# Substitutions in a nanobody against the bacterial RQC P-site tRNA stabilizing factor

Target, RQC P-site tRNA stabilizing factor: MRLDYFLKLSRLVKRRPLAKEMCDKQLVQVNDQAAKAGKELRVGDIVALKFRHRRLKVRVEQLPERTIAKEAVAALYTVLEDIQEHEDDLTW

Starting nanobody (numbered sequentially, like the target): AVQLQASGGGFVQPGGSLRLSCAASGFTFSRYSMGWFRQAPGKEREFVSAIGSTGGSTYYADSVKGRFTISRDNSKNTVYLQMNSLRAEDTATYYCAAEAGGLPSPSDDYDYWGQGTQVTVSS

Predicted starting complex, target first:
């Protein structure tokens, strides 16, 4: 499964073009290396995302071959780190 | 069946405090972000607060920042809203909501919604 499709399917990113933009800006890492939108993921890969005021790290748990129900979205990954930066800006 | 059971509402004087609870069942709670929304009579539903699936990230509406605190206990499948320094403007039905994934969101497109609990702040 392509990285950009996984990010959209998992709802880590709301739109696929935004997922590509984040990859182009090196804001997405797979196994501690910056990854392009077309990177093929494997179960067990560690995906790290750097948002404006947050950093998120997840482990890929499932890579389904087809469109999935919303209940299955919750099973696609496990959150390993969730760090909120600049709390004054986020809680404002 | 998914259920979000909100409780802890009631009548309170201005300046008082309330703690809302929302007990979740029918899904893997630790894999869902949770949000609180509120709706006063004659008004649109508005975002109050949200928390990521691990509790590491939170959002607050500007109108409640510094007065309200969202938290969660994944061992009890429950999200909380501690409401301090309550004002008449906080009078509303408060709804908890759940969205698949680890990121909290201020958008109202959550997957599951509770029935709400009434909060009334009056002198």
């Amino acid at each position: 499964m392509r990285l950009d499709y996984f990010l959209k399917l998992s709802r880590l990113v709301k739109r696929r073009p935004l997922a590509k933009e984040m990859c182009d800006k090196q804001l997405v890492q797979v196994n501690d290396q910056a990854a392009k939108a077309g990177k093929e993921l494997r179960v067990g890969d560690i995906v790290a995302l750097k948002f404006r005021h947050r950093r998120l790290k997840v482990r890929v748990e499932q890579l389904p071959e087809r469109t999935i129900a919303k209940e299955a979205v919750a099973a696609l990954y496990t959150v390993l780190e969730d760090i909120q930066e600049h709390e004054d800006d986020l809680t404002w | 069946a998914v259920q979000l059971q909100a409780s802890g509402g009631g009548f309170v004087q201005p300046g008082g405090s309330l703690r809302l609870s929302c007990a979740a069942s029918g899904f893997t709670f630790s894999r869902y972000s949770m949000g609180w929304f509120r709706q006063a009579p004659g008004k649109e539903r508005e975002f109050v607060s949200a928390i990521g699936s691990t509790g590491g990230s939170t959002y607050y509406a500007d109108s409640v920042k510094g007065r309200f605190t969202i938290s969660r206990d994944n061992s009890k499948n429950t999200v909380y809203l501690q409401m301090n320094s309550l004002r008449a403007e906080d009078t509303a039905t408060y709804y908890c909501a759940a969205e698949a994934g680890g990121l909290p969101s201020p958008s109202d497109d959550y997957d599951y919604w509770g029935q709400g609990t009434q909060v009334t702040v009056s002198s």

All structures and binding effects described here were predicted by computation, and none was measured.

## 1. T54S+A100D

T54S+A100D came out far behind the starting design in the prediction. Binder T54 in CDR2 had packed against target V79, and A100 in CDR3 against target V73 and A74, but the candidate had no reliable pose. A carboxylate probably suits that nonpolar patch poorly, although the two substitutions were not separated.

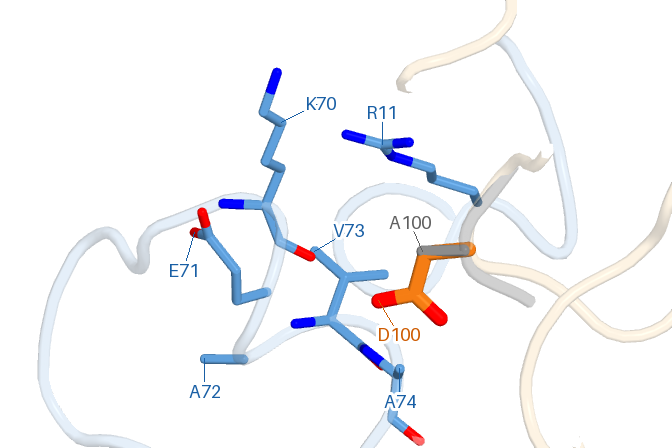
A100D overlaid on the earlier pose, with the old side chain gray, the new one orange, and target residues including V73 and A74 blue. Here and below, any dashes link polar atoms that lie close in one sampled model; only those that persist from model to model count as bonds in the text.

## 2. T54M+Y112E

Predicted binding was much weaker with T54M+Y112E, and no clear binding mode emerged. Methionine may have crowded target V79, while glutamate put a negative charge where binder Y112 had hydrogen-bonded to the acidic target E71. Either could account for the loss.

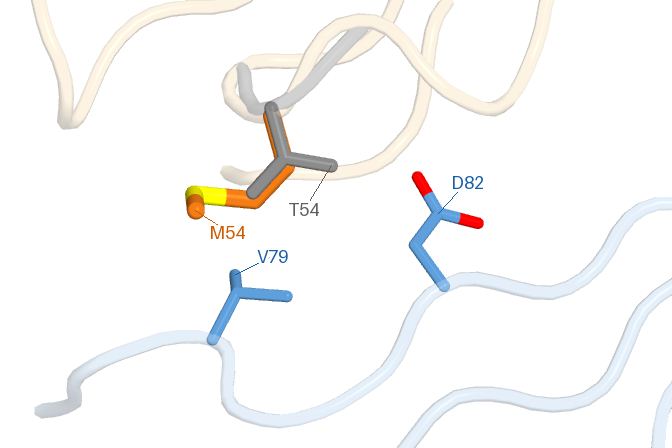
T54M overlaid on the earlier pose, near target V79 and D82.

## 3. T58L+Y59D

T58L+Y59D was predicted to impair binding and left the pose uncertain. In CDR2, T58 had made a backbone hydrogen bond to target Q84, and Y59 had both packed against and hydrogen-bonded to target R54. Aspartate could complement arginine's charge but cannot replace an aromatic face, a plausible though unisolated cause.

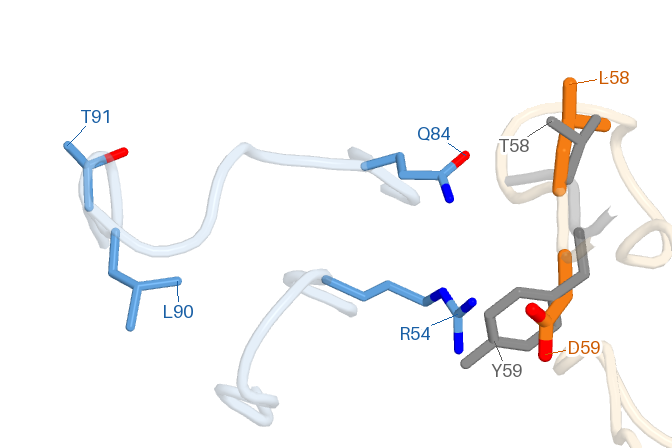
T58L+Y59D with target R54, Q84, L90 and T91.

## 4. D111E

The predicted effect of D111E was strongly negative. Binder D111 in CDR3 had formed a salt bridge with target R11 and rested against target K70, whereas the candidate could not be placed reliably. Because the charge was preserved, this site appears sensitive to side-chain length.

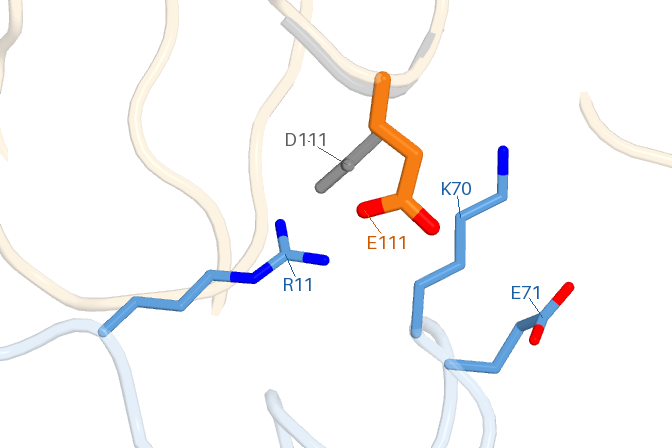
D111E overlaid on the earlier pose, near target R11, K70 and E71.

## 5. A100V

A100V was predicted to impair binding severely, with no dependable pose. Valine is nonpolar like alanine, so its two extra methyl groups probably lacked room against target V73 and A74.

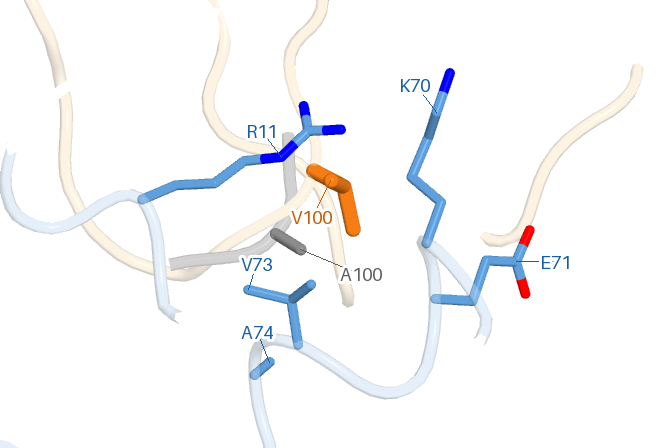
A100V with target K70, V73 and A74.

## 6. T58V

T58V left predicted binding essentially unchanged, and the starting design remained the incumbent. The backbone hydrogen bond to target Q84 persisted, consistent with a contact that does not need threonine's hydroxyl. Elsewhere, binder R31 gained a hydrogen bond to the backbone of target Y77, while binder E99 lost its salt bridge to target K14.

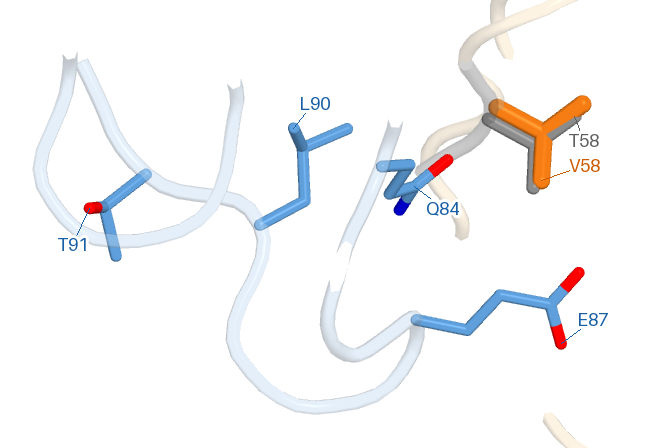
T58V with target Q84, E87, L90 and T91.

## 7. A100I

A100I fell far behind the incumbent in the prediction and gave no well-defined complex. As with valine, a branched side chain seemed too bulky for the place alanine occupied against target V73 and A74.

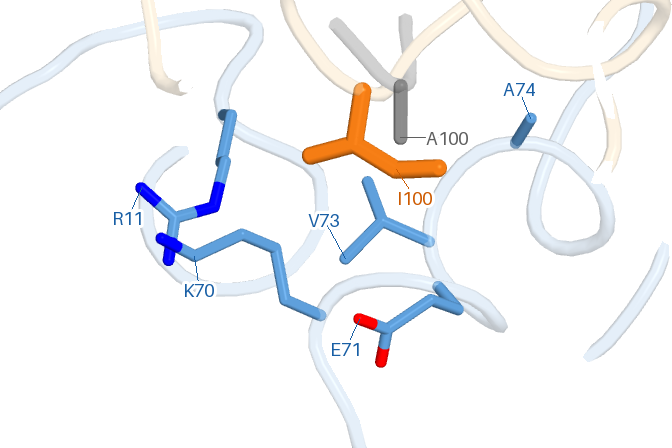
A100I with target K70, V73 and A74.

## 8. E99W

With E99W, predicted binding was much weaker and the pose unresolved. The substitution removed the CDR3 carboxylate that had paired with target K14. The lost charge, the large indole ring or both may have been responsible.

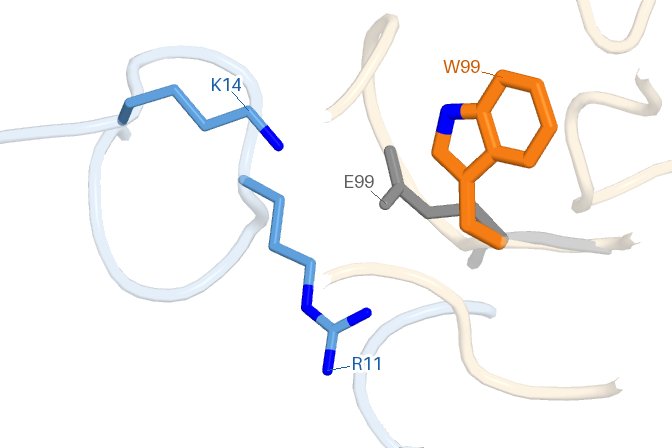
E99W overlaid on the earlier pose, near target R11 and K14.

## 9. L103V

L103V was predicted to improve binding and became the incumbent. At this CDR3 position, leucine had packed against target L12, F51 and L56, of which valine kept only L12. Binder S57 also gained packing against target Q84. A shorter hydrophobic side chain may have let the loop settle better, though the local contacts alone did not explain the gain.

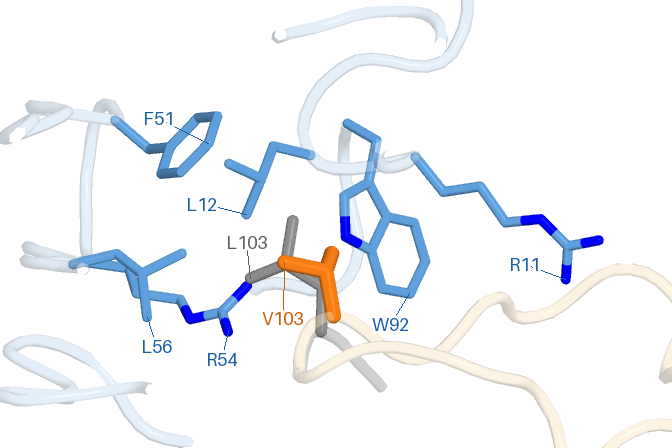
L103V with target L12, F51 and L56.

## 10. P104Y

Added to the L103V incumbent, P104Y had a strongly negative predicted effect. Binder P104 had only grazed target R54 and W92, yet the candidate had no reliable pose. Proline's restricted backbone may help hold CDR3 in shape.

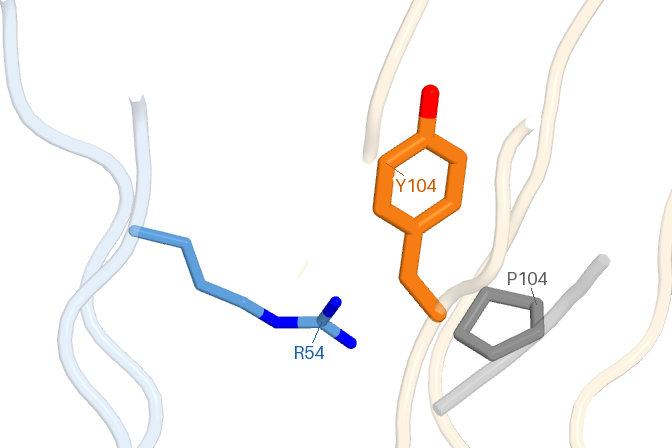
P104Y with target R54.

## 11. A100E

A100E came out far behind in the prediction, without a convincing binding mode. It brought both length and charge to the contact with target V73 and A74. Together with the other replacements of binder A100, this suggested a tight, nonpolar site.

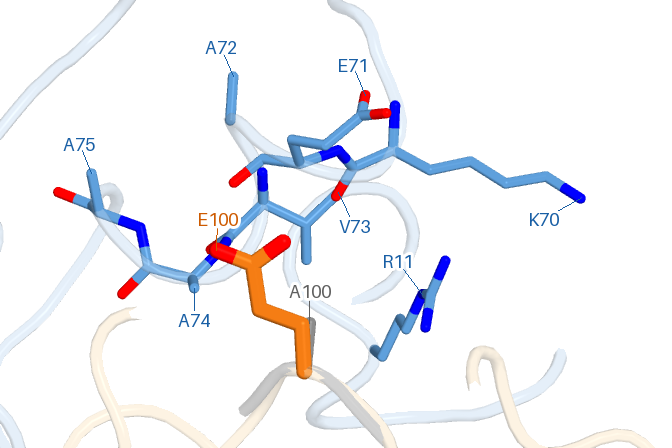
A100E overlaid on the earlier pose, near target E71, V73 and A74.

## 12. S57N+P106F

Predicted binding was stronger with S57N+P106F, and both substitutions were carried forward. In CDR2, S57 had hydrogen-bonded to target D82 and packed against Q84, whereas N57 only brushed D82. In CDR3, P106 had packed against target W92, whereas F106 lay against R54.

The pose shifted. Binder T28 gained hydrogen bonds to target E71, and binder Y59 gained one to target D82. Binder Y32, T54 and T58 lost their contacts with target A74, V79 and Q84, respectively. The benefit may have come from this repositioning, but this candidate alone could not assign it to either substitution.

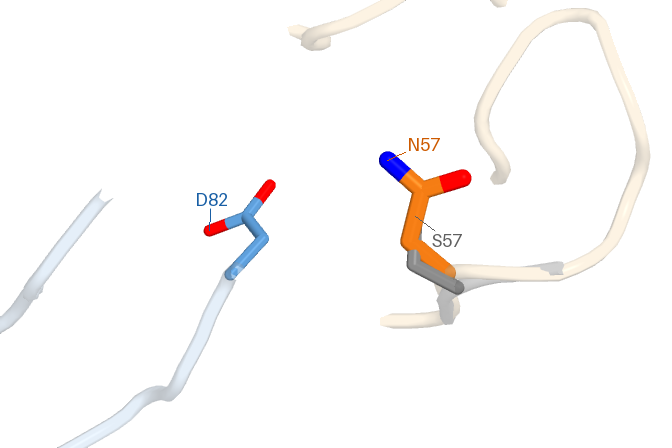
S57N near target D82, with the old binder overlaid on the new pose.

## 13. G102V

G102V came out behind the new incumbent in the prediction. Valine kept the CDR3 backbone hydrogen bond to target Y77 and added packing against target A74, Y77 and V79. Binder Y59 gained contacts with target R54, but binder D111 lost its salt bridge to target K70. The extra packing apparently did not offset the disturbance to the loop.

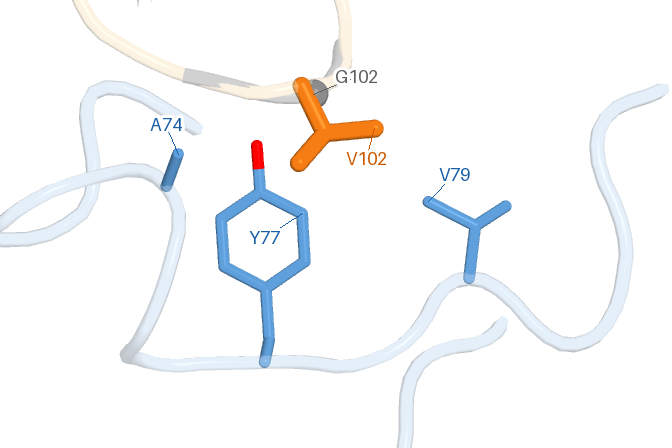
G102V with target A74, Y77 and V79.

## 14. F106P

The predicted effect of the reversion F106P was positive, making this candidate the incumbent. Proline had only marginal contact with target R54, where phenylalanine had packed. Binder Y32 gained packing against target K70 and binder N57 against target D82, while binder Y59 and D109 lost contacts with target D82 and K14, respectively. The candidate differed from candidate 9 only by S57N, which pointed to asparagine as the useful half of the earlier pair.

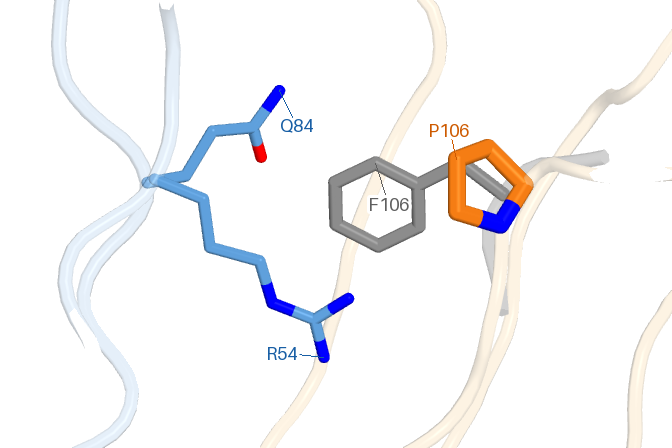
F106P with target R54 and Q84.

## 15. G102V

With binder P106 restored, G102V was predicted to impair binding severely. Valine again packed against target A74, Y77 and V79 and kept the backbone hydrogen bond, but the pose moved. Binder Y32 and Y59 gained hydrogen bonds, while binder N57, Y60 and V103 lost contacts with target D82, Q84 and L12, respectively. Both backgrounds suggested that a side chain here adds local contact at the expense of the wider fit.

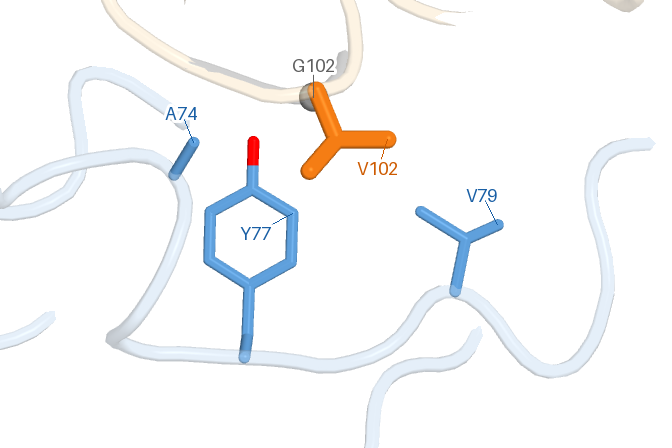
G102V beside target A74, Y77 and V79.

## 16. Y32K

Y32K made predicted binding much weaker and left the pose uncertain. The CDR1 tyrosine had packed against target K70 and E71. Lysine could in principle pair with E71, but it lacks the ring's broad surface and may have been repelled by K70.

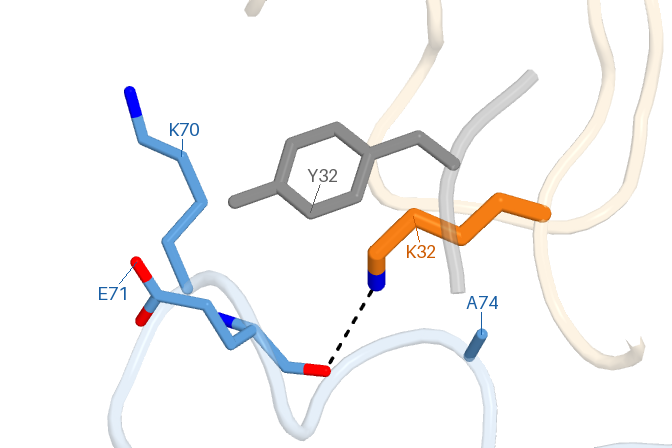
Y32K with target K70, E71 and A74.

## 17. Y32T+Y112W

Y32T+Y112W finished far behind in the prediction, with no dependable pose. Binder Y112 had made only slight contact with target K70, while Y32 had lain against target K70 and E71. Loss of the Y32 ring would fit the Y32K result, but crowding by tryptophan could not be excluded.

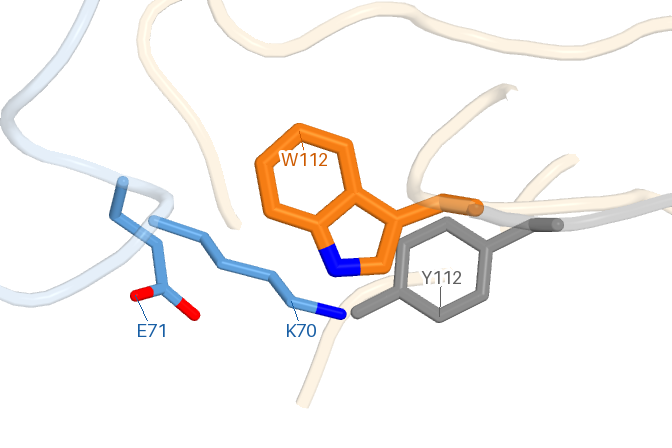
Y112W with target K70 and E71.

## 18. G52S

G52S had a strongly negative predicted effect, although neither residue at this CDR2 position contacted the target consistently. Binder Y59 gained contacts with target R54 and D82, but binder N57 lost its hydrogen bond to D82, and binder Y32 and D111 lost interactions with target K70. The effect was probably indirect, through a change in loop conformation.

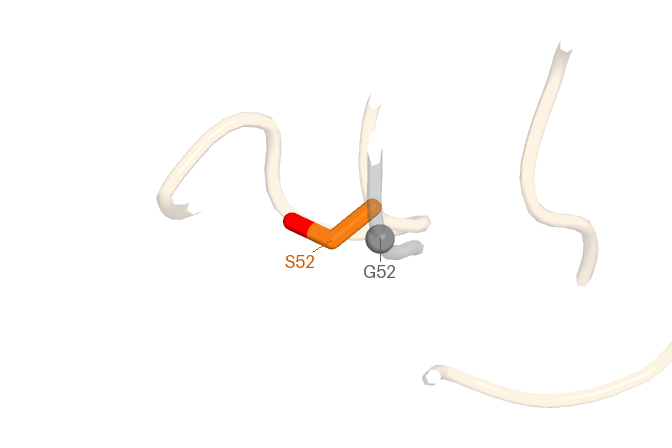
G52S, with no target residue close enough to be drawn.

## 19. P104D

Predicted binding was far weaker with P104D, and the complex was poorly defined. In the incumbent, P104 had made a backbone hydrogen bond to target R54. Aspartate offered an opposite charge to that arginine yet fared poorly, as tyrosine had, again suggesting a need for proline's geometry.

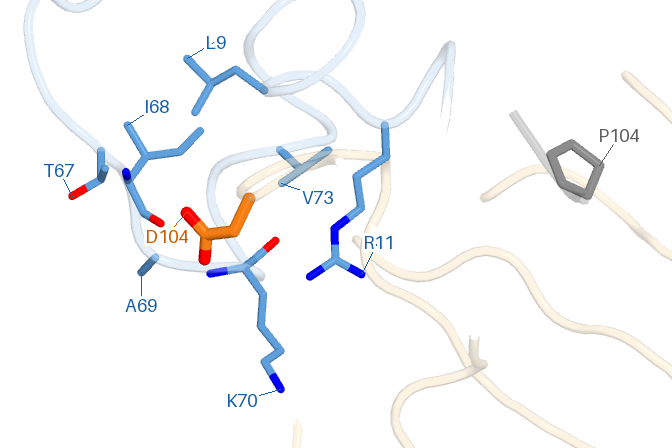
P104D overlaid on the earlier pose, with target L9, R11, K70 and V73.

## What the predictions favor

The best design was candidate 14, carrying S57N+L103V. It came out far ahead of the starting design in the prediction, and its interface was modelled with confidence.

Final nanobody: AVQLQASGGGFVQPGGSLRLSCAASGFTFSRYSMGWFRQAPGKEREFVSAIGSTGGNTYYADSVKGRFTISRDNSKNTVYLQMNSLRAEDTATYYCAAEAGGVPSPSDDYDYWGQGTQVTVSS

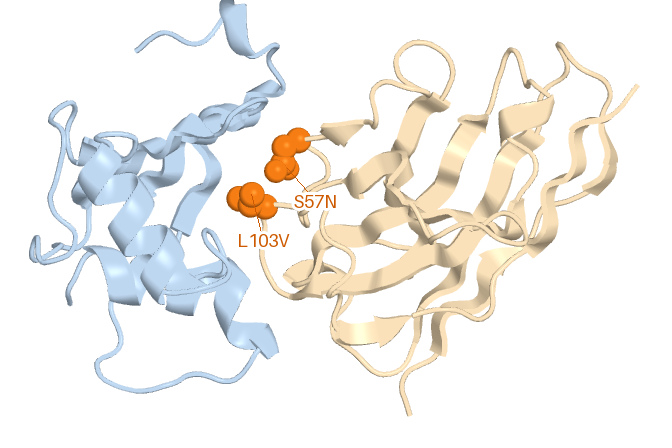
The final complex, with the target pale blue, the binder pale orange and the side chains that differ from the start as orange spheres.

The predictions favored a CDR3 with compact residues at its center and acidic residues on either side. Binder A100 fitted against target K70 and V73, and binder V103 against target L12, L56 and Y77. Backbone hydrogen bonds joined binder G102 and V103 to target Y77, and binder P104 to target R54. Binder E99 and D109 paired with target K14, and the short carboxylate of D111 with target R11 and K70.

Outside CDR3, the favored contacts were aromatic or polar. Binder Y32 packed against target K70 and E71, and binder Y59 against target R54 and Q84. Binder T28, N57 and the backbone of framework Y60 hydrogen-bonded to target E71, D82 and Q84, respectively.

The predictions disfavored enlarging binder G52, A100 or G102, replacing P104, lengthening D111, and giving up the acid at position 99 or the ring at position 32. Overall, they favored close fit and preserved charge pairs over added bulk.